# Side-chain choices in a nanobody against an importin N-terminal domain

The nanobody covered a mostly helical surface on an importin N-terminal domain-containing protein from flowering plants (Mesangiospermae). Two helices and their connecting loop presented a patch of aromatic and small nonpolar side chains, bordered by charged ones. All structures and binding outcomes described here were computed predictions, not measurements.

Target sequence: MAANVDRDKQWLIECLTATLDTNRDVRSFAEAALHQASLQPGFAVALAGITANKELPLGLRQISLL

Starting nanobody: DVQLVESGGGLVQPGGSLRLSCAASGRTSIILSMGWFRQAPGKEREFIGAIELRFGVIYYAVSEKGRFTISRDNSKNTLYLQMNSLRPEDTAVYYCAASLVSYLVASPEGVDYWGQGTLVTVSS

The predicted pose of the binder on its target:
Amino acid sequence: MAANVDRDKQWLIECLTATLDTNRDVRSFAEAALHQASLQPGFAVALAGITANKELPLGLRQISLL
Amino acid sequence: DVQLVESGGGLVQPGGSLRLSCAASGRTSIILSMGWFRQAPGKEREFIGAIELRFGVIYYAVSEKGRFTISRDNSKNTLYLQMNSLRPEDTAVYYCAASLVSYLVASPEGVDYWGQGTLVTVSS
């Protein structure tokens, strides 16, 4: 159960990171994935958890270690 | 490791259709995205579209005009490119690509594995 929550969080962080890529198609691909995910139950809660942490400069680096 | 093998290329008249296949084999469980590129003579490799494999999200390049459709067959680890209303400008070598990272297959620098390519010639 905990592994599924961590996997969804890691996917969402990867996706959000890709929205900042220098390549336009990588960004747009990730944005399409975020839009589709936003329609699923439970992702709003996961997004809120990441949003609360994303203002910390070290958050992205810590996430890669999980 | 991972091998990608394209098939289905050939000669087709303008206005025709063609379906390309890309069979993935080897350690395919490590692949998180797959896509199609093409390279016309004297031009840079051009991204066409891709699929993210965990959730099935499909994305087409901004320049794509809706004539090409990406699909997959999970039971055979096969990616397809359906090409309709073909024009002489579509003549190119078409490459299958795979990346170990979601979404990065959309950039040539993010591709970890390339197929050998299959030639499509659109000519009257």

Residues are numbered sequentially along each chain, not by an antibody scheme. Initially, the binder's second complementarity-determining region (CDR2) lay across target W11 and F29. In CDR3, Y103 reached between the helices, while L104 and A106 met target V26. Framework residues F47 and V62 rested against target D25 and R24, respectively. Each round was compared with the parent, the best design up to that point.

## 1. L32K/V101N

The L32K/V101N variant ranked higher than the starting design and became the parent. Neither original residue had made a consistent target contact. In CDR1, K32 now formed a salt bridge with target E14, while N101 in CDR3 only grazed that glutamate. Neighboring binder S102 also gained a hydrogen bond to E14. Giving the carboxylate charged and polar partners probably helped, although the mutations were not tested separately.

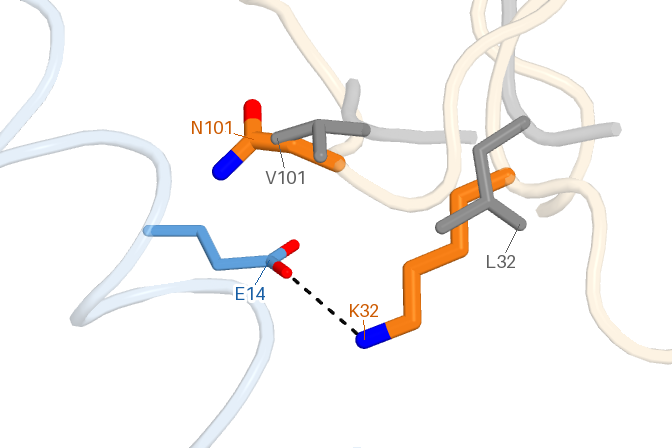
L32K/V101N beside target E14, with old side chains in gray, new ones in orange and target residues in blue. In every panel, a dashed line is a polar contact in that particular model; the text goes by what most predictions agree on, which may be fewer bonds.

## 2. Y59L/Y103F/S107T

Together, Y59L/Y103F/S107T were expected to enhance affinity, and all three were carried forward. In CDR2, L59 still lay against target D25, S28 and F29 but lacked tyrosine's hydrogen bond to D25. Binder T107 touched target V26, whereas serine had touched N23.

Binder F103 kept the ring's place among target W11, E14, C15, A18, F29, A30 and A33. The tyrosine's hydrogen bond to W11 disappeared, and binder E52 formed one instead. Phenylalanine may have suited this largely nonpolar pocket, but the gain belonged to the combination.

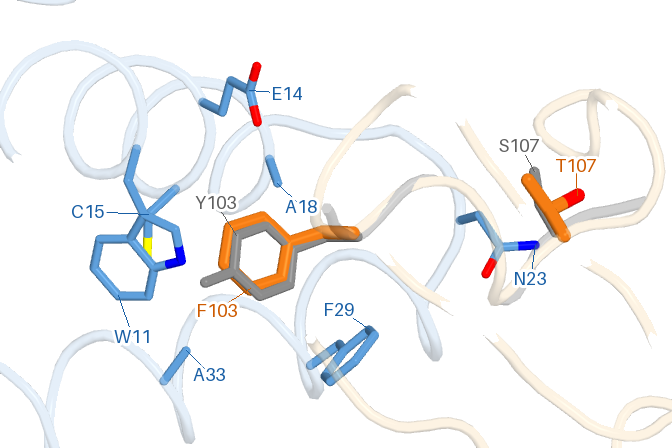
Y103F and S107T with target W11, E14, C15, A18, N23, F29 and A33.

## 3. V57Y/S102K/L104R

V57Y/S102K/L104R ranked lower, so the parent was retained. Binder Y57 reached target W11 and A37 but left A32. In CDR3, K102 replaced serine's hydrogen bonds to target E14 with a salt bridge, and R104 paired with target D21. Meanwhile, binder K32 lost its own bridge to E14, and V62 lost contact with target R24. The new charge pairs may not have compensated for the interactions that were lost.

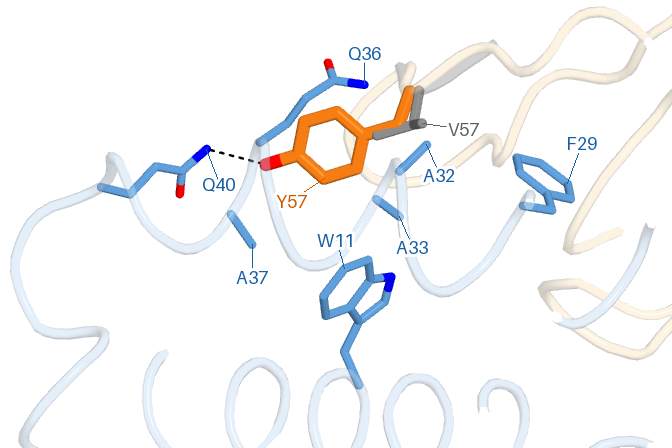
V57Y among target W11, F29, A32, A33, Q36, A37 and Q40.

## 4. K32R/L59M/A106W

K32R/L59M/A106W was expected to reduce affinity sharply and was discarded. Binder R32 gave up the salt bridge to target E14 and approached the positively charged target R7. Binder M59 lost contact with target D25, while the bulky W106 hydrogen-bonded to D25 and touched F29 instead of V26. Framework packing against target D25 and R24 also disappeared. Both charge repulsion and crowding were plausible causes.

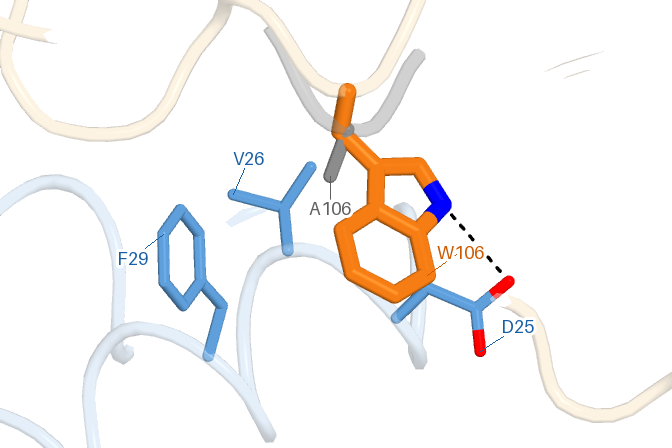
A106W beside target D25, V26 and F29.

## 5. R54D/S102V

With R54D/S102V, the design ranked lower, and neither mutation was kept. In the parent, R54 of CDR2 formed a salt bridge with target D8 and lay against W11 and the like-charged R7. Aspartate retained only the W11 contact. Binder V102 preserved the backbone hydrogen bond to target E14 but had no hydroxyl for the side-chain bond. Either loss could have mattered, even though binder N101 gained a hydrogen bond to E14.

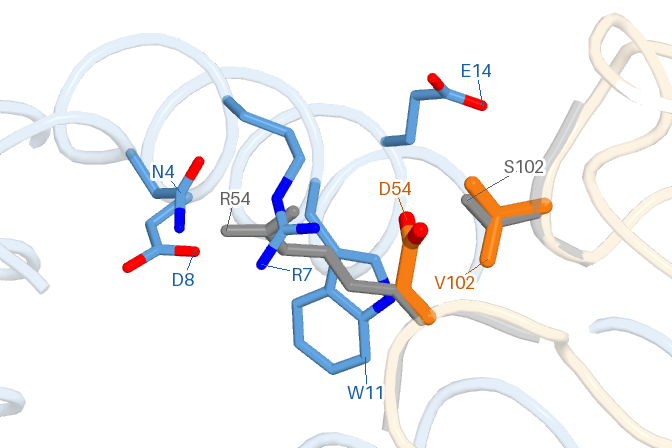
R54D/S102V with target N4, R7, D8, W11 and E14.

## 6. E52D/F103K

E52D/F103K ranked far lower and was set aside. The complex could not be modelled reliably, so only the parent's contacts offered clues. Lysine replaced a ring seated in the target's nonpolar pocket, where burying a charge would probably be costly. Aspartate shortened the binder side chain that had hydrogen-bonded to target W11 and touched F29.

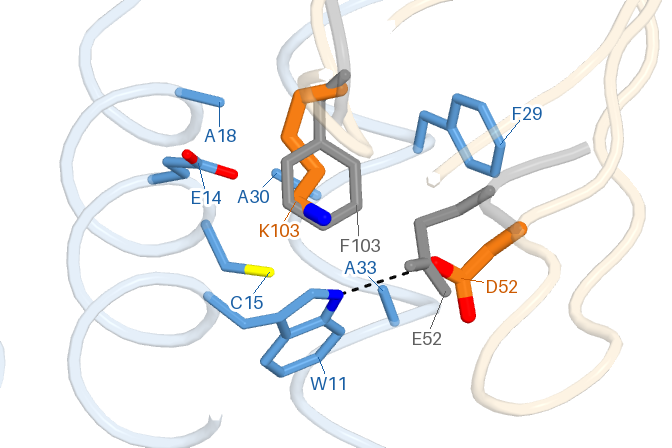
E52D/F103K with target W11, E14, C15, A18, F29, A30 and A33.

## 7. N101M/A106K

The pair N101M/A106K was expected to reduce affinity greatly, leaving the parent in place. Binder M101, like asparagine, hardly engaged target E14. Binder A106 had fitted against target D25 and V26, but lysine only brushed D25 despite its complementary charge. Framework packing against target D25 and R24 was lost, while binder F55 gained contacts with target Q36, A37 and Q40. The resemblance to round 4 suggested that a large residue at 106 shifted the binder.

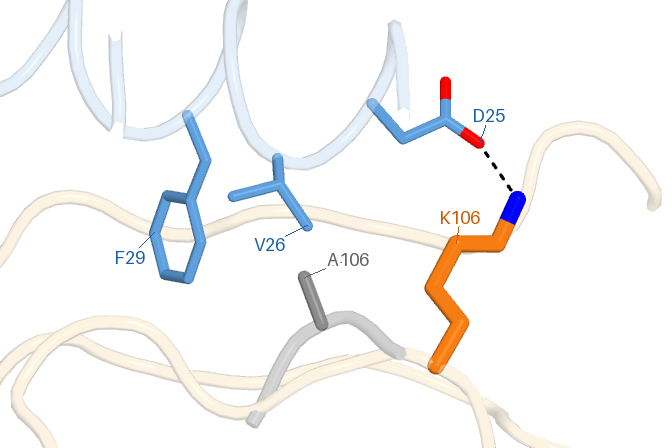
A106K beside target D25, V26 and F29.

## 8. K32H/N101R

K32H/N101R ranked far lower than the parent and was dropped. Histidine, shorter than lysine and usually neutral, made only marginal contact with target E14, and binder R101 took over the salt bridge. A bridge from CDR3 apparently could not substitute for the one from CDR1, although arginine may also have carried a cost of its own.

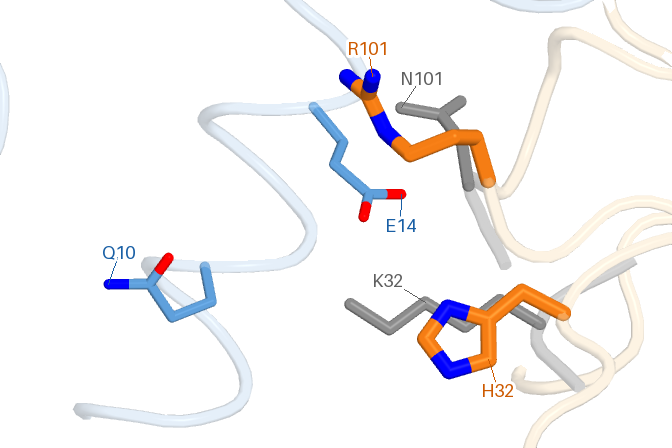
K32H/N101R near target Q10 and E14.

## 9. V57M/T107Y

For V57M/T107Y, the expectation was reduced affinity, and the parent stood. Binder M57 kept target A33 and Q36 but exchanged A32 for W11, much as tyrosine had. Binder Y107 touched N23 in the target's loop instead of V26. The compact, branched valine and threonine may have fitted these helical surfaces better, but their contributions could not be separated.

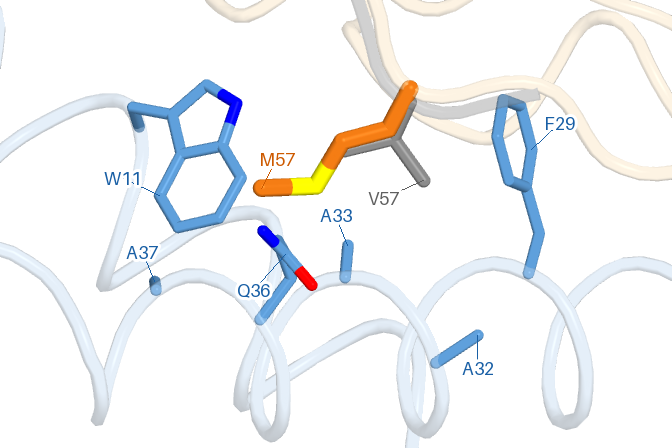
V57M among target W11, F29, A32, A33, Q36 and A37.

## 10. N101L

The single mutation N101L ranked lower and was not retained. Both side chains merely skimmed target E14, and binder R54 gained a hydrogen bond to the backbone of target R7. These contacts did not explain the decline.

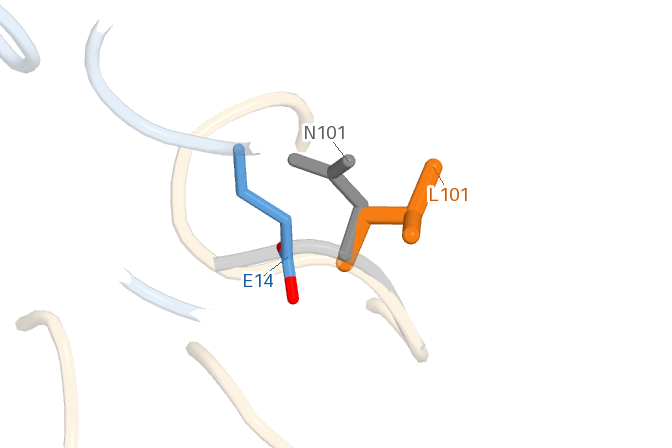
N101L beside target E14.

## 11. L59Y/L104N

L59Y/L104N ranked about level with the parent, which was kept. Binder Y59 restored the hydrogen bond to target D25 while maintaining contact with S28 and F29. In CDR3, N104 surrendered leucine's nonpolar packing against target V26 and made only glancing contact there and at D21. Either both mutations mattered little, or a gain offset a loss.

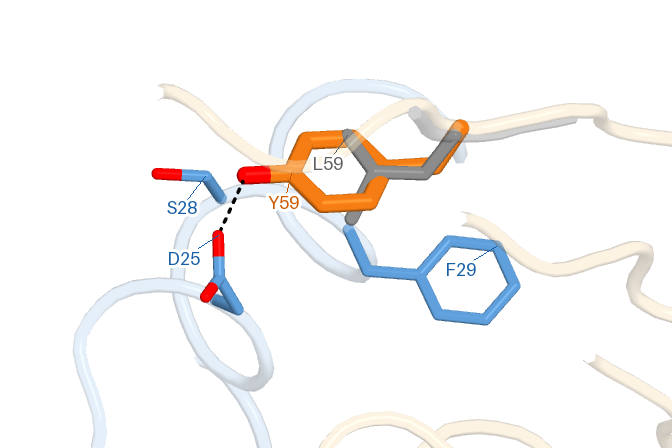
L59Y with target D25, S28 and F29.

## 12. S102N/L104P

S102N/L104P was expected to reduce affinity severely and went no further. No dependable binding arrangement emerged. Proline restricts the backbone and might have distorted CDR3 immediately beside F103, besides replacing the leucine that met target V26. Asparagine might also have disturbed the hydrogen bonds from binder position 102 to target E14.

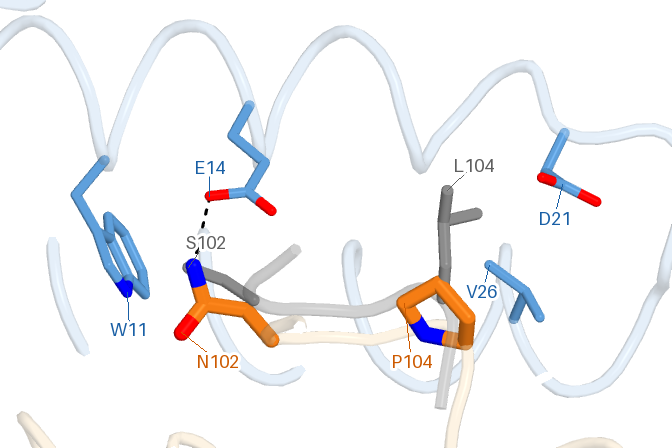
S102N/L104P with target W11, E14, D21 and V26.

## 13. V57Y/S102R

The V57Y/S102R variant ranked lower, and the parent remained unchanged. Binder Y57 again traded target A32 for W11 and A37, and V62 lost contact with target R24. Binder R102 touched target W11 and formed a salt bridge with E14 in place of serine's hydrogen bonds. Unlike in round 3, the K32 bridge survived, suggesting that bulk at 57 or the replacement of S102 had a cost of its own.

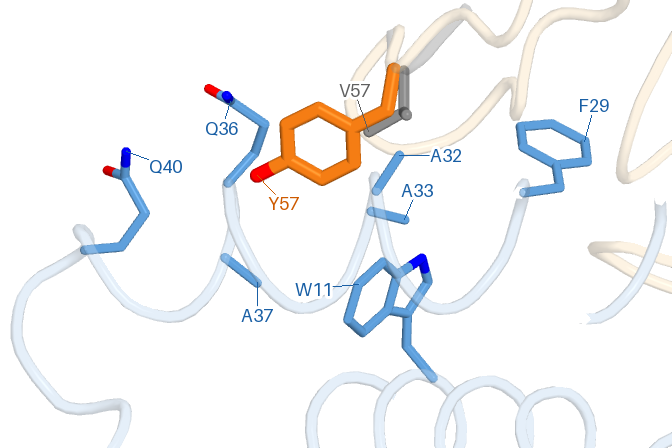
V57Y with target W11, F29, A32, A33, Q36, A37 and Q40.

## 14. K32R

On its own, K32R ranked far lower and was rejected. Arginine preserved the charge but lost the salt bridge to target E14. It lay instead against target R7, hydrogen-bonding to its backbone and bringing like charges together. Binder V62 and T107 also lost their contacts with target R24 and V26. Position 32 thus appeared to need a precisely placed charge, and this mutation could have accounted for much of the decline in round 4.

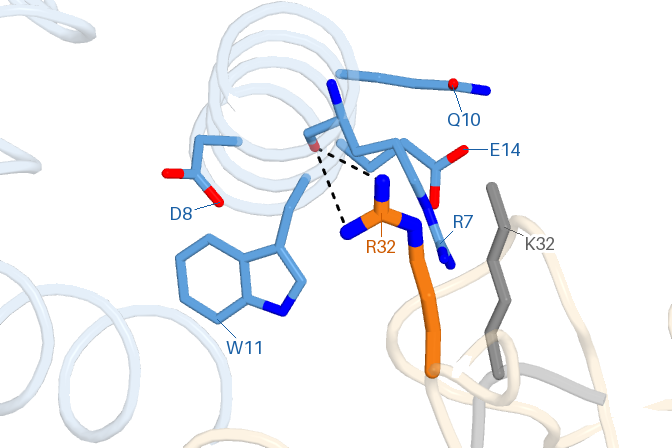
K32R among target R7, D8, Q10, W11 and E14.

## 15. L59Y

L59Y alone was expected to enhance affinity, and the variant became the parent. Tyrosine covered target D25, S28 and F29 as leucine had, and added a hydrogen bond to D25. Its ring and hydroxyl plausibly suited this partly aromatic, partly polar surface. The result implied that L104N had cancelled a benefit in round 11, and that round 2 had improved despite Y59L.

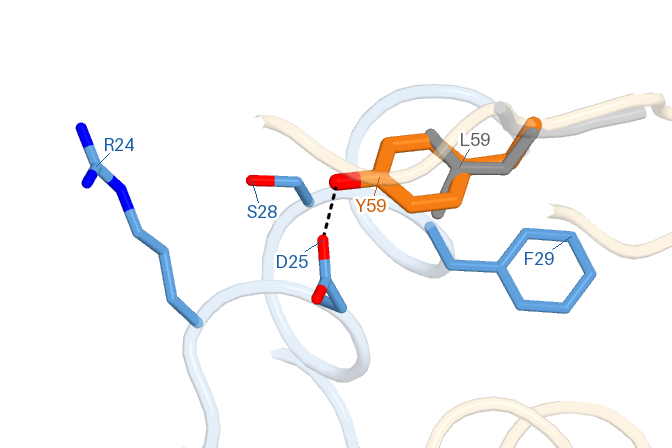
L59Y beside target R24, D25, S28 and F29.

## 16. Y59V

Y59V left predicted affinity essentially unchanged, so Y59 was retained. Valine touched only target F29, giving up both S28 and the hydrogen bond to D25. That bond was therefore apparently dispensable, and the contacts did not explain why valine matched tyrosine when leucine had not.

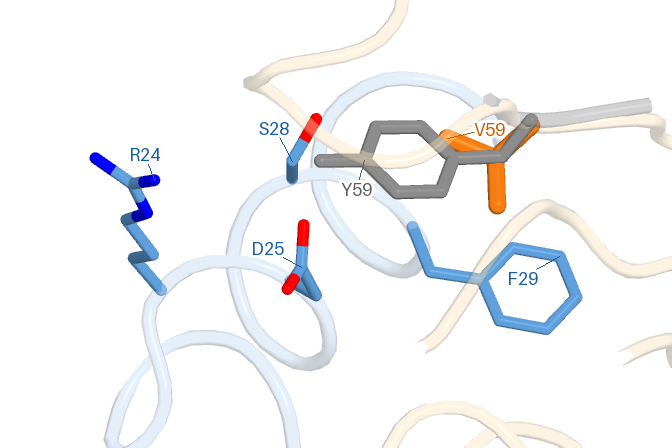
Y59V beside target R24, D25, S28 and F29.

## The highest-ranked design

The best design came from round 15 and carried L32K/V101N/Y103F/S107T, with position 59 restored to its original tyrosine. It ranked far higher than the start, and its interface was predicted with moderate confidence.

Final nanobody: DVQLVESGGGLVQPGGSLRLSCAASGRTSIIKSMGWFRQAPGKEREFIGAIELRFGVIYYAVSEKGRFTISRDNSKNTLYLQMNSLRPEDTAVYYCAASLNSFLVATPEGVDYWGQGTLVTVSS

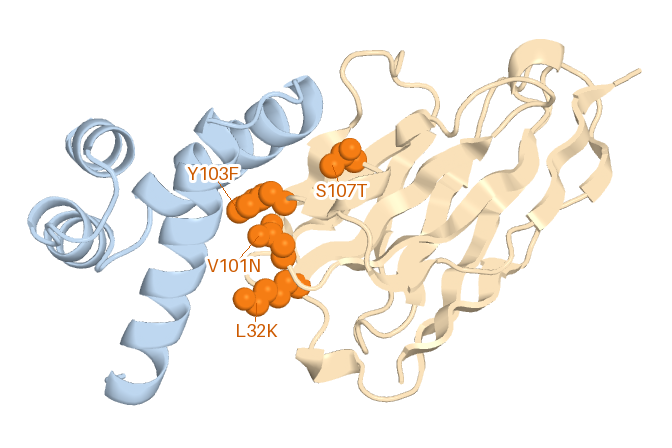
The final complex, with the target in pale blue, the binder in pale orange and side chains that differ from the start as orange spheres.

## What this target wants from a binder

The predictions favored an aromatic residue at binder position 103, seated between target W11 and F29 and flanked by binder E52 and F55. Beside this core, they favored lysine at 32 and a small hydrogen-bonding serine at 102 as partners for target E14, with asparagine preferred to leucine at 101. Binder R54 supplied a salt bridge to target D8.

Along the target's second helix, the favored designs placed nonpolar L104, small A106 and compact T107 against target V26, and V57 against target A33. Position 59 accepted tyrosine or valine. Framework F47 and V62 covered target D25 and R24, and every variant that lost either contact ranked lower.

The clearest substitution to avoid was arginine at 32. Variants with a charge at 103, proline at 104, or larger residues at 57, 102 or 106 were also disfavored, although that evidence came from combined mutations. Overall, the predictions favored a snug nonpolar core with well-placed polar partners, and a new salt bridge brought no advantage when existing interactions were lost along with it.